# Fitting a nanobody to cyclic pyranopterin monophosphate synthase

A binder for this site on cyclic pyranopterin monophosphate synthase must cover strands and loops where hydrophobic side chains lie among acidic and basic ones. The problem is to bury the greasy surface without leaving charges or backbone groups short of partners.

All structures and outcomes here come from computational prediction, and real binding may differ.

Target sequence: MELTHFDKDGNARMVDVGHKAITDRMAVAEGFITVNETIYKRIEEGTMKKGDVLSVAQLAAIMGAKQTSQLIPLCHPLALTKVDVHCQLVPDTWQIKITAMVKTRGQTGVEMEALTAVHVGLLTIYDMCKAVDKGMVIGPIYLVEKDGGKSGHFIRREAVDRNIHR

Starting nanobody: EVQLVESGGGLVQPGGSLRLSCAASDYIFAFNAMGWYRQAPGKGREFVAAIGILGGTDYADSVKGRFTISRDNSKNTVYLQMNSLRAEDTAVYYCAAIINALRGYDYWGQGTQVTVSS

Co-folded model of the target and the binder:
């Protein structure tokens, strides 16, 4: 299988999608930031207030999805028809999870838009909390699901057997 | 808080059908993939089916063509339609919300018993 972002001479190139049909395309990505108990408790307490950390991160993620082609140089600009972002507290691991679902009607997929949304949302949480602790860890971030286009449907399957030592 | 409540289990004859339901008490689960697992007596818990946020599905080989997973987001409910049931399908069936797809960190319901017996 060949990499598509290089021409025959090895130069970077933007893939020509002009021949592809305009279809509904969707993608879901998720990712985590691991914080400490102090930050977690402050974020949890703040969810009862306007303008809390998670609300700001949600908005930042939406903005990130819209700006993907400005950040990822070989991505096509796309007109997004939907960007849904959800932030969830995960108390067992002191984490915040961001899930981004992105839709377009277009000629290429929105996997990068979903991934960018999650990255920007998590970076925003880091920025807002770094005065308390710089030791936060962003990641993992990954594609969970996509649908549409020639490649069809993808869903990430849980790797159940790798957890036998639990 | 996250709560998953399974229902619809029972006793059924081989070749019969049964539909399991899993009600989520927190609509947040519309943003998580959902799954069904089962545990037969004396065996480990095994994967049955999963359904993603966009509706994509995946099935264990042992149930393909016989079981169908679906979700109704207006009711915050996931279903497992089980057809052509066999004795080996006897197990406790668990609903799961998949929180971290890489580490297998999930929330589980209490389970519902399915018994296939003549």
């Amino acid at each position: 299988m060949e990499l598509t972002h290089f021409d025959k001479d090895g130069n970077a190139r933007m893939v020509d999608v002009g021949h592809k049909a305009i279809t509904d395309r969707m993608a879901v990505a998720e990712g985590f930031i691991t914080v400490n108990e102090t930050i977690y408790k402050r974020i949890e307490e703040g969810t009862m207030k306007k303008g809390d950390v998670l609300s700001v991160a949600q908005l930042a993620a939406i903005m990130g999805a819209k700006q993907t082609s400005q950040l990822i140089p070989l991505c096509h600009p796309l007109a997004l028809t939907k960007v849904d972002v959800h932030c969830q507290l995960v108390p067992d691991t002191w984490q915040i999870k961001i899930t981004a679902m992105v839709k377009t009607r277009g000629q290429t997929g929105v996997e990068m838009e979903a991934l960018t949304a999650v990255h920007v949302g998590l970076l925003t949480i880091y920025d807002m909390c770094k005065a308390v602790d710089k030791g936060m860890v962003i990641g993992p971030i990954y594609l969970v699901e996509k649908d549409g286009g020639k490649s069809g449907h993808f869903i990430r399957r849980e790797a159940v057997d790798r957890n036998i030592h639990r | 808080e996250v709560q998953l409540v399974e229902s619809g289990g029972g006793l059924v004859q081989p070749g019969g059908s049964l539909r399991l339901s899993c009600a989520a008490s927190d609509y947040i689960f519309a943003f998580n993939a959902m799954g069904w697992y089962r545990q037969a007596p004396g065996k480990g818990r095994e994967f049955v089916a999963a359904i993603g946020i966009l509706g994509g599905t995946d099935y264990a080989d042992s149930v393909k063509g016989r079981f169908t997973i679906s979700r109704d987001n207006s009711k915050n409910t996931v279903y497992l339609q089980m057809n052509s049931l066999r004795a080996e399908d006897t197990a406790v069936y668990y609903c799961a919300a998949i929180i971290n797809a890489l580490r297998g960190y999930d929330y589980w319901g209490q389970g519902t018993q399915v018994t296939v017996s003549s």

Numbering runs sequentially along each chain, without an antibody scheme. Each round edits the nanobody and compares it with the reference, the best design so far.

## Round 1: Gly52Asp + Asp58Asn

In CDR2, Gly52 grazes target Glu145 and Ile155, while Asp58 forms a salt bridge with target Arg157. With both edits, the modelled interface deteriorates sharply. No reliable binding geometry emerges. An acid near Glu145 and the loss of the salt bridge are both possible causes.

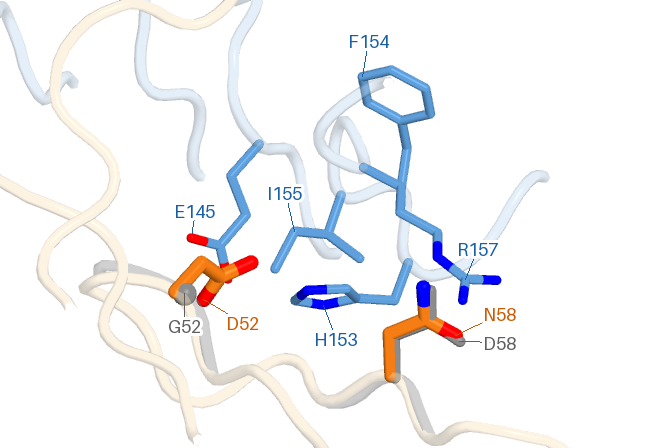
Gly52Asp + Asp58Asn laid onto the reference pose, with old side chains gray, new ones orange, and target residues including Glu145, Ile155 and Arg157 blue. The close-ups each come from a single predicted structure, whose polar contacts are dashed; the discussion ignores those that don't recur across predictions.

## Round 2: Asp58Glu + Tyr105Thr

Asp58 pairs with target Arg157, and CDR3 Tyr105 lies against target Val90 and Asp92, hydrogen-bonding to the latter. The pair is computed to be roughly neutral, so the reference stays. Glu58 rests on target Ile155, and Thr105 only brushes target Asn163. Neither original interaction appears indispensable.

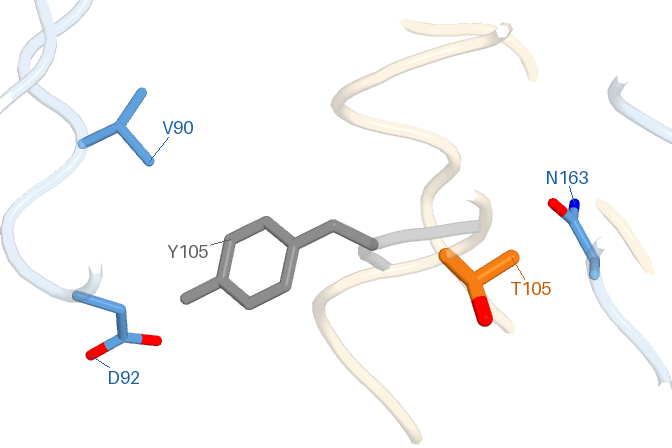
Tyr105Thr with target Val90, Asp92 and Asn163.

## Round 3: Leu54Val + Tyr107Gly

CDR2 Leu54 nestles among target Met26, Val28, Met101, Glu145 and Lys146. CDR3 Tyr107 only skims target Gln88 and Pro91. These edits are predicted to destabilize the complex severely. The model cannot place the nanobody with confidence; lost packing or a floppier CDR3 could be responsible.

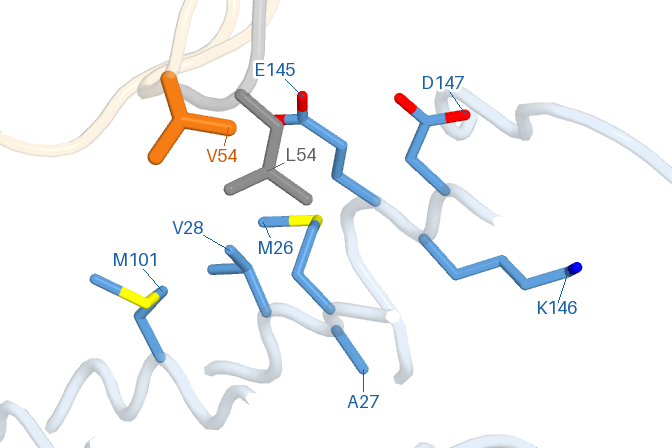
Leu54Val with target Met26, Val28, Met101 and Glu145.

## Round 4: Leu54Val + Arg103Tyr

Leu54 is shortened again, now alongside CDR3 Arg103, which has no consistent target partner. The combination is expected to hurt. Val54 loses target Val28 and Lys146, while Tyr103 reaches target Pro140. Both valine variants fare poorly, suggesting that this patch needs leucine's reach, though neither isolates the edit.

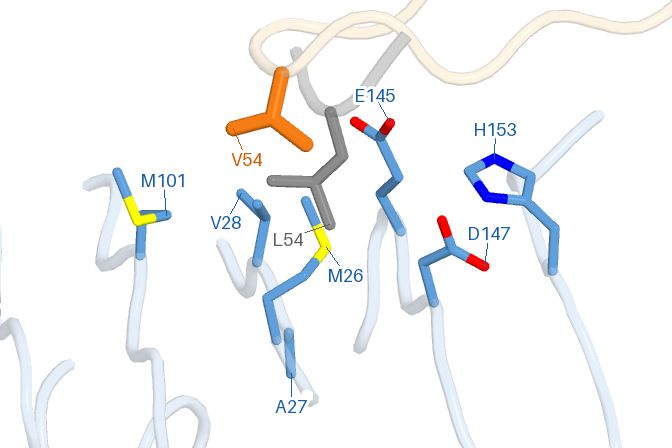
Leu54Val with target Met26, Val28, Met101 and Glu145.

## Round 5: Asn100Asp

CDR3 Asn100 touches target Phe32 and hydrogen-bonds to target Tyr142. The modelled interface is essentially unchanged, and the edit is not kept. The similarly shaped Asp100 preserves both contacts, apparently at little net cost from its proximity to the like-charged target Glu30.

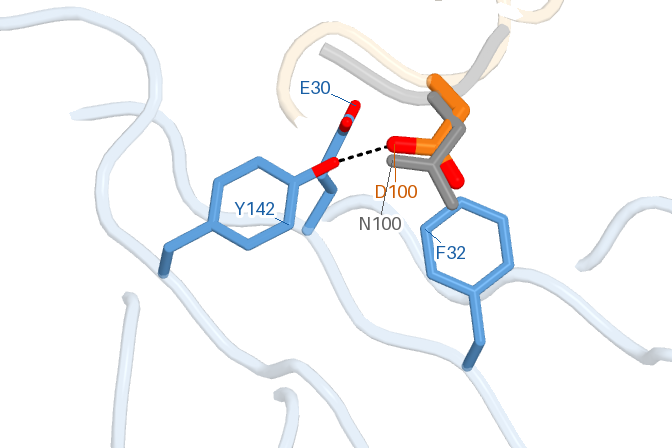
Asn100Asp with target Glu30, Phe32 and Tyr142.

## Round 6: Ile28Phe + Leu102Ser

CDR1 Ile28 makes glancing contact with target His86 and Gln88, and CDR3 Leu102 sits against target Pro140, Tyr142 and Arg156. Together the edits are computed to be unfavorable. Phe28 meets Gln88, but Ser102 retains only Tyr142. Giving up leucine's nonpolar coverage may be the cost.

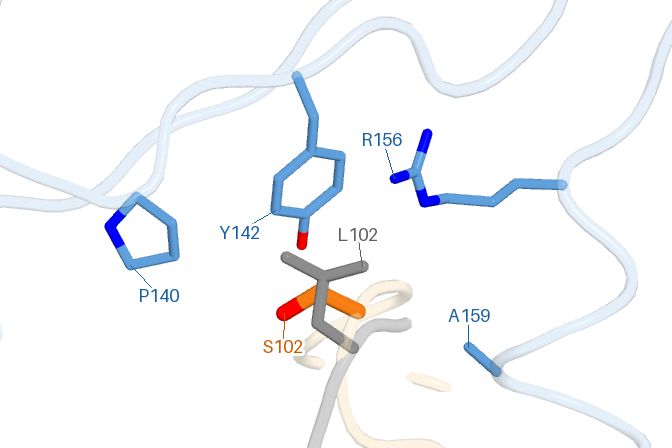
Leu102Ser with target Pro140, Tyr142 and Arg156.

## Round 7: Ile28Leu + Gly56Lys

Ile28 is peripheral, whereas the backbone of CDR2 Gly56 hydrogen-bonds to target Glu145 and His153. The modelled interface deteriorates greatly. Leu28 finds no lasting partner. Lys56 gains a salt bridge to target Asp147, but the nanobody shifts, and both its residue 56 and Gly55 lose their backbone bonds to Glu145. The turn may depend on glycine's conformational freedom.

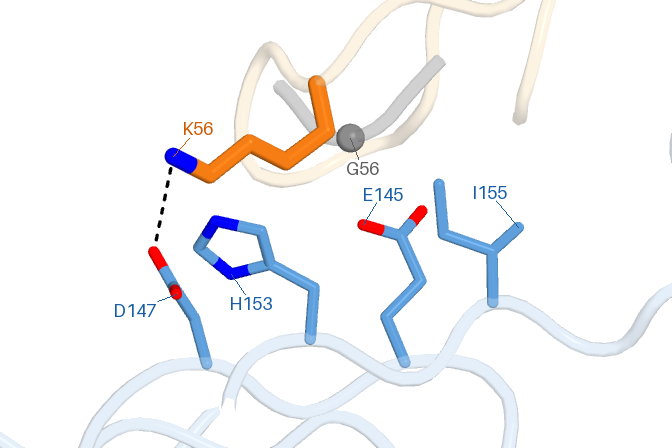
Gly56Lys with target Glu145, Asp147 and His153.

## Round 8: Ile99Lys + Leu102Trp

CDR3 Ile99 bonds through its backbone to target Lys97, and Leu102 covers target Pro140, Tyr142 and Arg156. The pair is predicted to destabilize the complex. Lys99 keeps the backbone bond, while Trp102 loses Arg156 and adds a backbone bond to Tyr142. The pose moves, pulling nanobody Gly55 and Gly56 off target Glu145. Tryptophan's bulk or lysine's charge might drive the displacement.

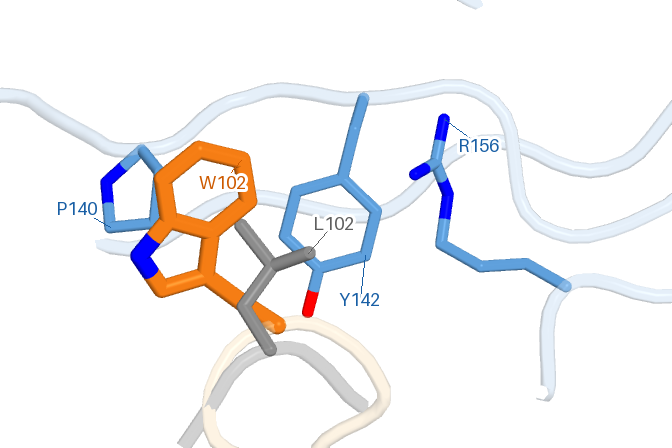
Leu102Trp with target Pro140, Tyr142 and Arg156.

## Round 9: Ala30Ser + Asn100Asp

CDR1 Ala30 has no regular target contact, and Asn100 meets target Phe32 and Tyr142. The edits are expected neither to help nor to hurt, leaving the reference in place. Ser30 remains unengaged and Asp100 behaves as before, which probably explains the tie.

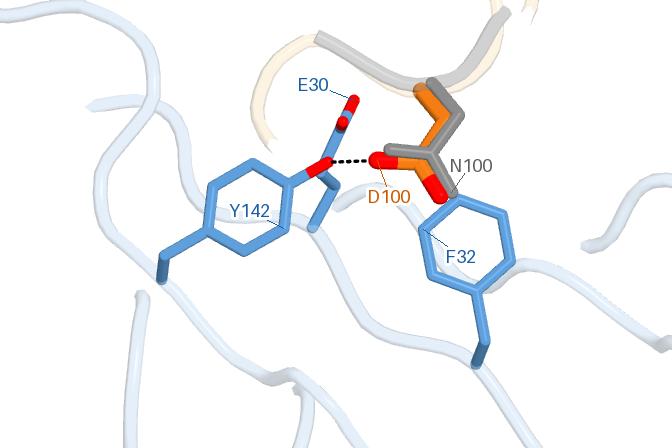
Asn100Asp with target Glu30, Phe32 and Tyr142.

## Round 10: Ile99Asn + Gly104Asn

Ile99 supplies its backbone bond to target Lys97, while CDR3 Gly104 makes no sustained contact. The result is computed to be strongly unfavorable. Docking becomes uncertain. The contacts do not explain why, although either edit could reshape CDR3.

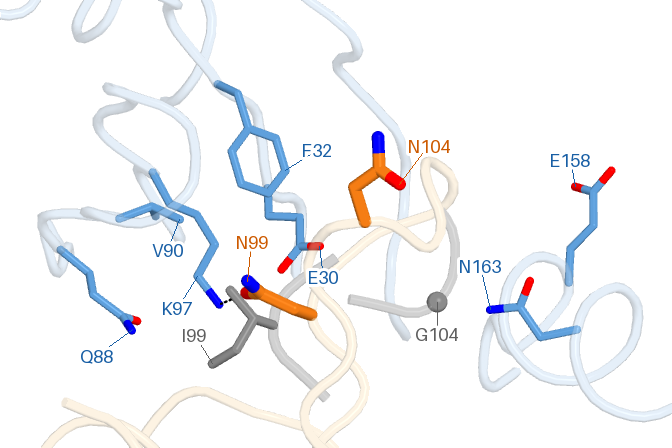
Ile99Asn + Gly104Asn with target residues including Glu30, Val90 and Lys97.

## Round 11: Phe31Leu

CDR1 Phe31 lays its ring against target Asp84 and His86. This single edit is expected to hurt badly. No dependable pose remains. Leucine is hydrophobic too, so this strand surface probably needs the breadth of an aromatic ring.

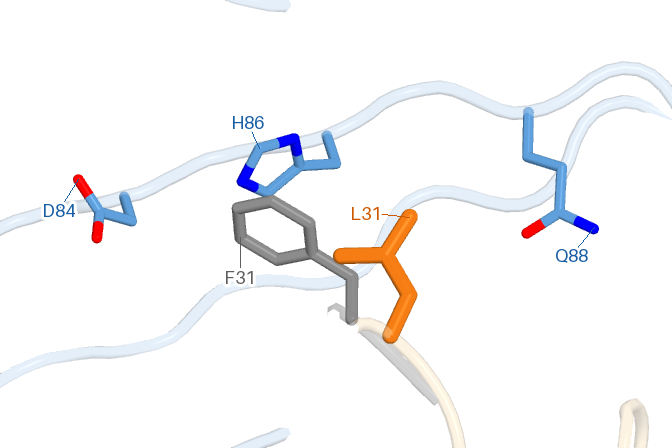
Phe31Leu with target Asp84, His86 and Gln88.

## Round 12: Ile99Ser

Ile99, whose backbone meets target Lys97, is now edited alone. The prediction is a severely destabilized complex. The nanobody's placement becomes doubtful, although serine has the same backbone groups. With lysine and asparagine variants also losing ground, isoleucine's branched hydrophobic side chain may support the loop's shape.

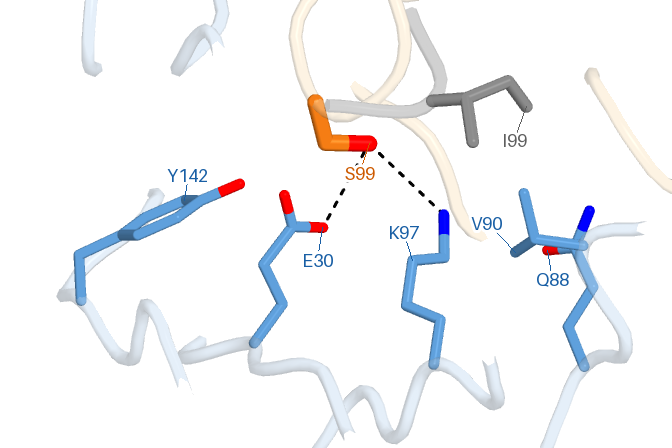
Ile99Ser with target residues including Val90, Lys97 and Tyr142.

## Round 13: Asp58Leu

Asp58 holds the salt bridge to target Arg157. The modelled interface improves with this edit, and the variant becomes the reference. Leu58 contacts target Ile155, Arg157 and Val160. In the nanobody framework, Tyr37 gains hydrogen bonds to the backbone of target Val160 and Arg162, and Arg45 pairs backbones with target Ile164. Nonpolar packing seems to outweigh the ion pair, perhaps by settling the target's terminal loop against the framework.

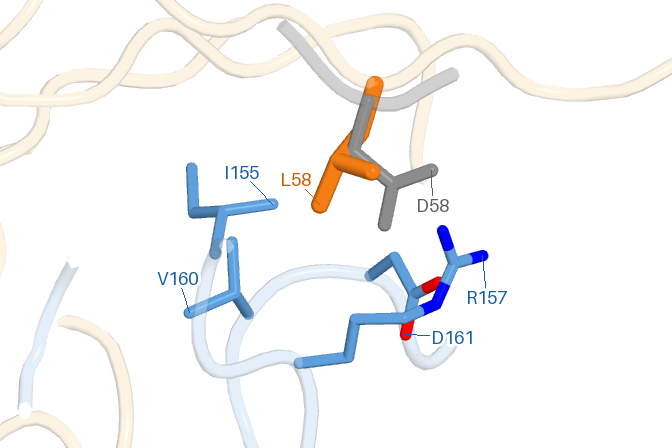
Asp58Leu with target Ile155, Arg157, Val160 and Asp161.

## Round 14: Phe31Trp + Tyr105Met

In the new reference, Phe31 touches target His86, while Tyr105 rests on target Val160 and hydrogen-bonds to its backbone. The pair is expected to help, and both edits are carried forward. Trp31 spans target Asp84, His86, Thr99 and Met101, and Met105 reaches target Val90, Asp92 and Thr93. The broader ring fits the inference from round 11, but either edit could supply the gain.

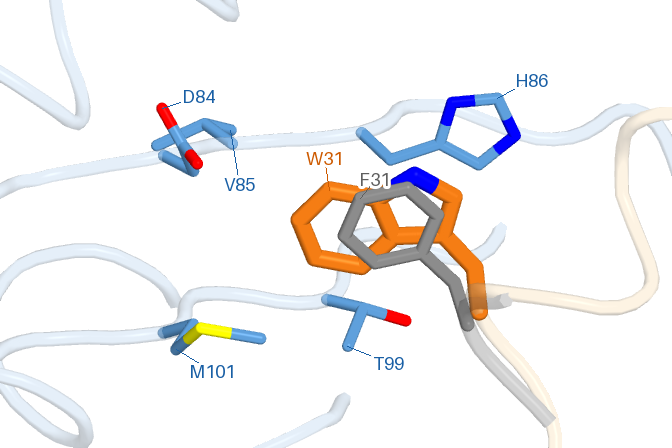
Phe31Trp with target Asp84, His86, Thr99 and Met101.

## Round 15: Gly52Tyr + Asn100Asp

Gly52 lightly contacts target Glu145 and Ile155, and Asn100 meets target Phe32 and Tyr142. This combination is computed to be favorable and becomes the reference. Tyr52 fills space among target Val144, Glu145, Ile155, Arg156 and Val160, hydrogen-bonding to the Arg156 backbone. Asp100 keeps asparagine's contacts, still near target Glu30. Since it was neutral earlier, tyrosine is the likelier contributor, though it is never tested alone.

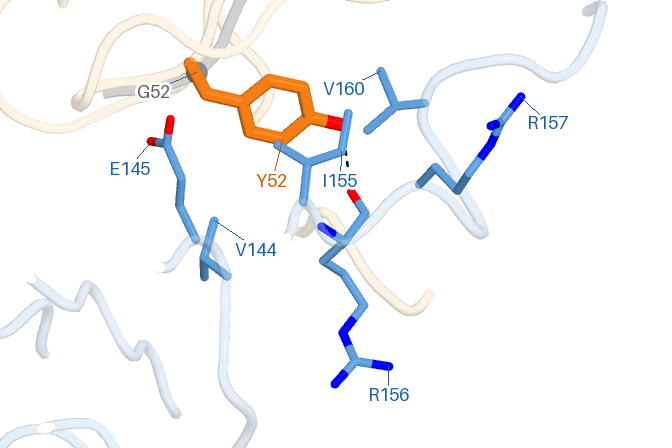
Gly52Tyr with target Val144, Glu145, Ile155, Arg156 and Val160.

## What this target wants

The best design carries Phe31Trp + Gly52Tyr + Asp58Leu + Asn100Asp + Tyr105Met. Its confidently modelled interface is far better than the starting one.

Final nanobody: EVQLVESGGGLVQPGGSLRLSCAASDYIFAWNAMGWYRQAPGKGREFVAAIYILGGTLYADSVKGRFTISRDNSKNTVYLQMNSLRAEDTAVYYCAAIIDALRGMDYWGQGTQVTVSS

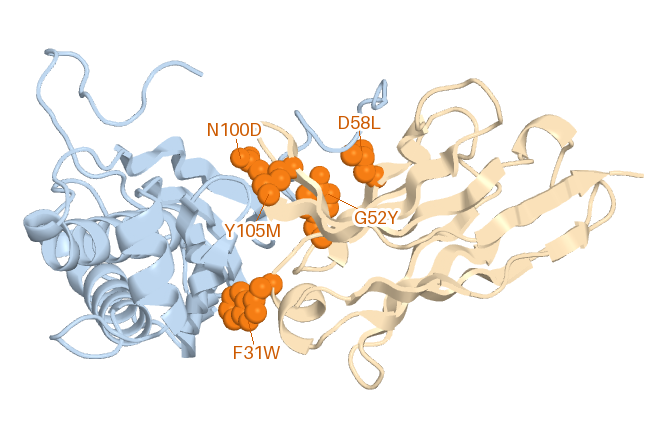
The final complex, with the target pale blue, the nanobody pale orange and side chains that differ from the start as orange spheres.

The predictions favor a broad aromatic at nanobody position 31, over target Asp84 and His86. In CDR2, they favor tyrosine at 52 and leucine at 58 around target Ile155, leucine at 54 beside target Met26 and Val28, and glycines at 55 and 56 offering their backbone to target Glu145. In CDR3, they favor isoleucine at 99 and leucine at 102, the latter over target Pro140 and Tyr142. Position 100 accepts asparagine or aspartate, and 105 appears adaptable.

The predictions argue against leucine at 31 and polar replacements at 99. With less certainty, because the edits were paired, they also discourage an acid at 52, shortening 54, resizing 102, and trading the backbone bonds at 56 for a salt bridge.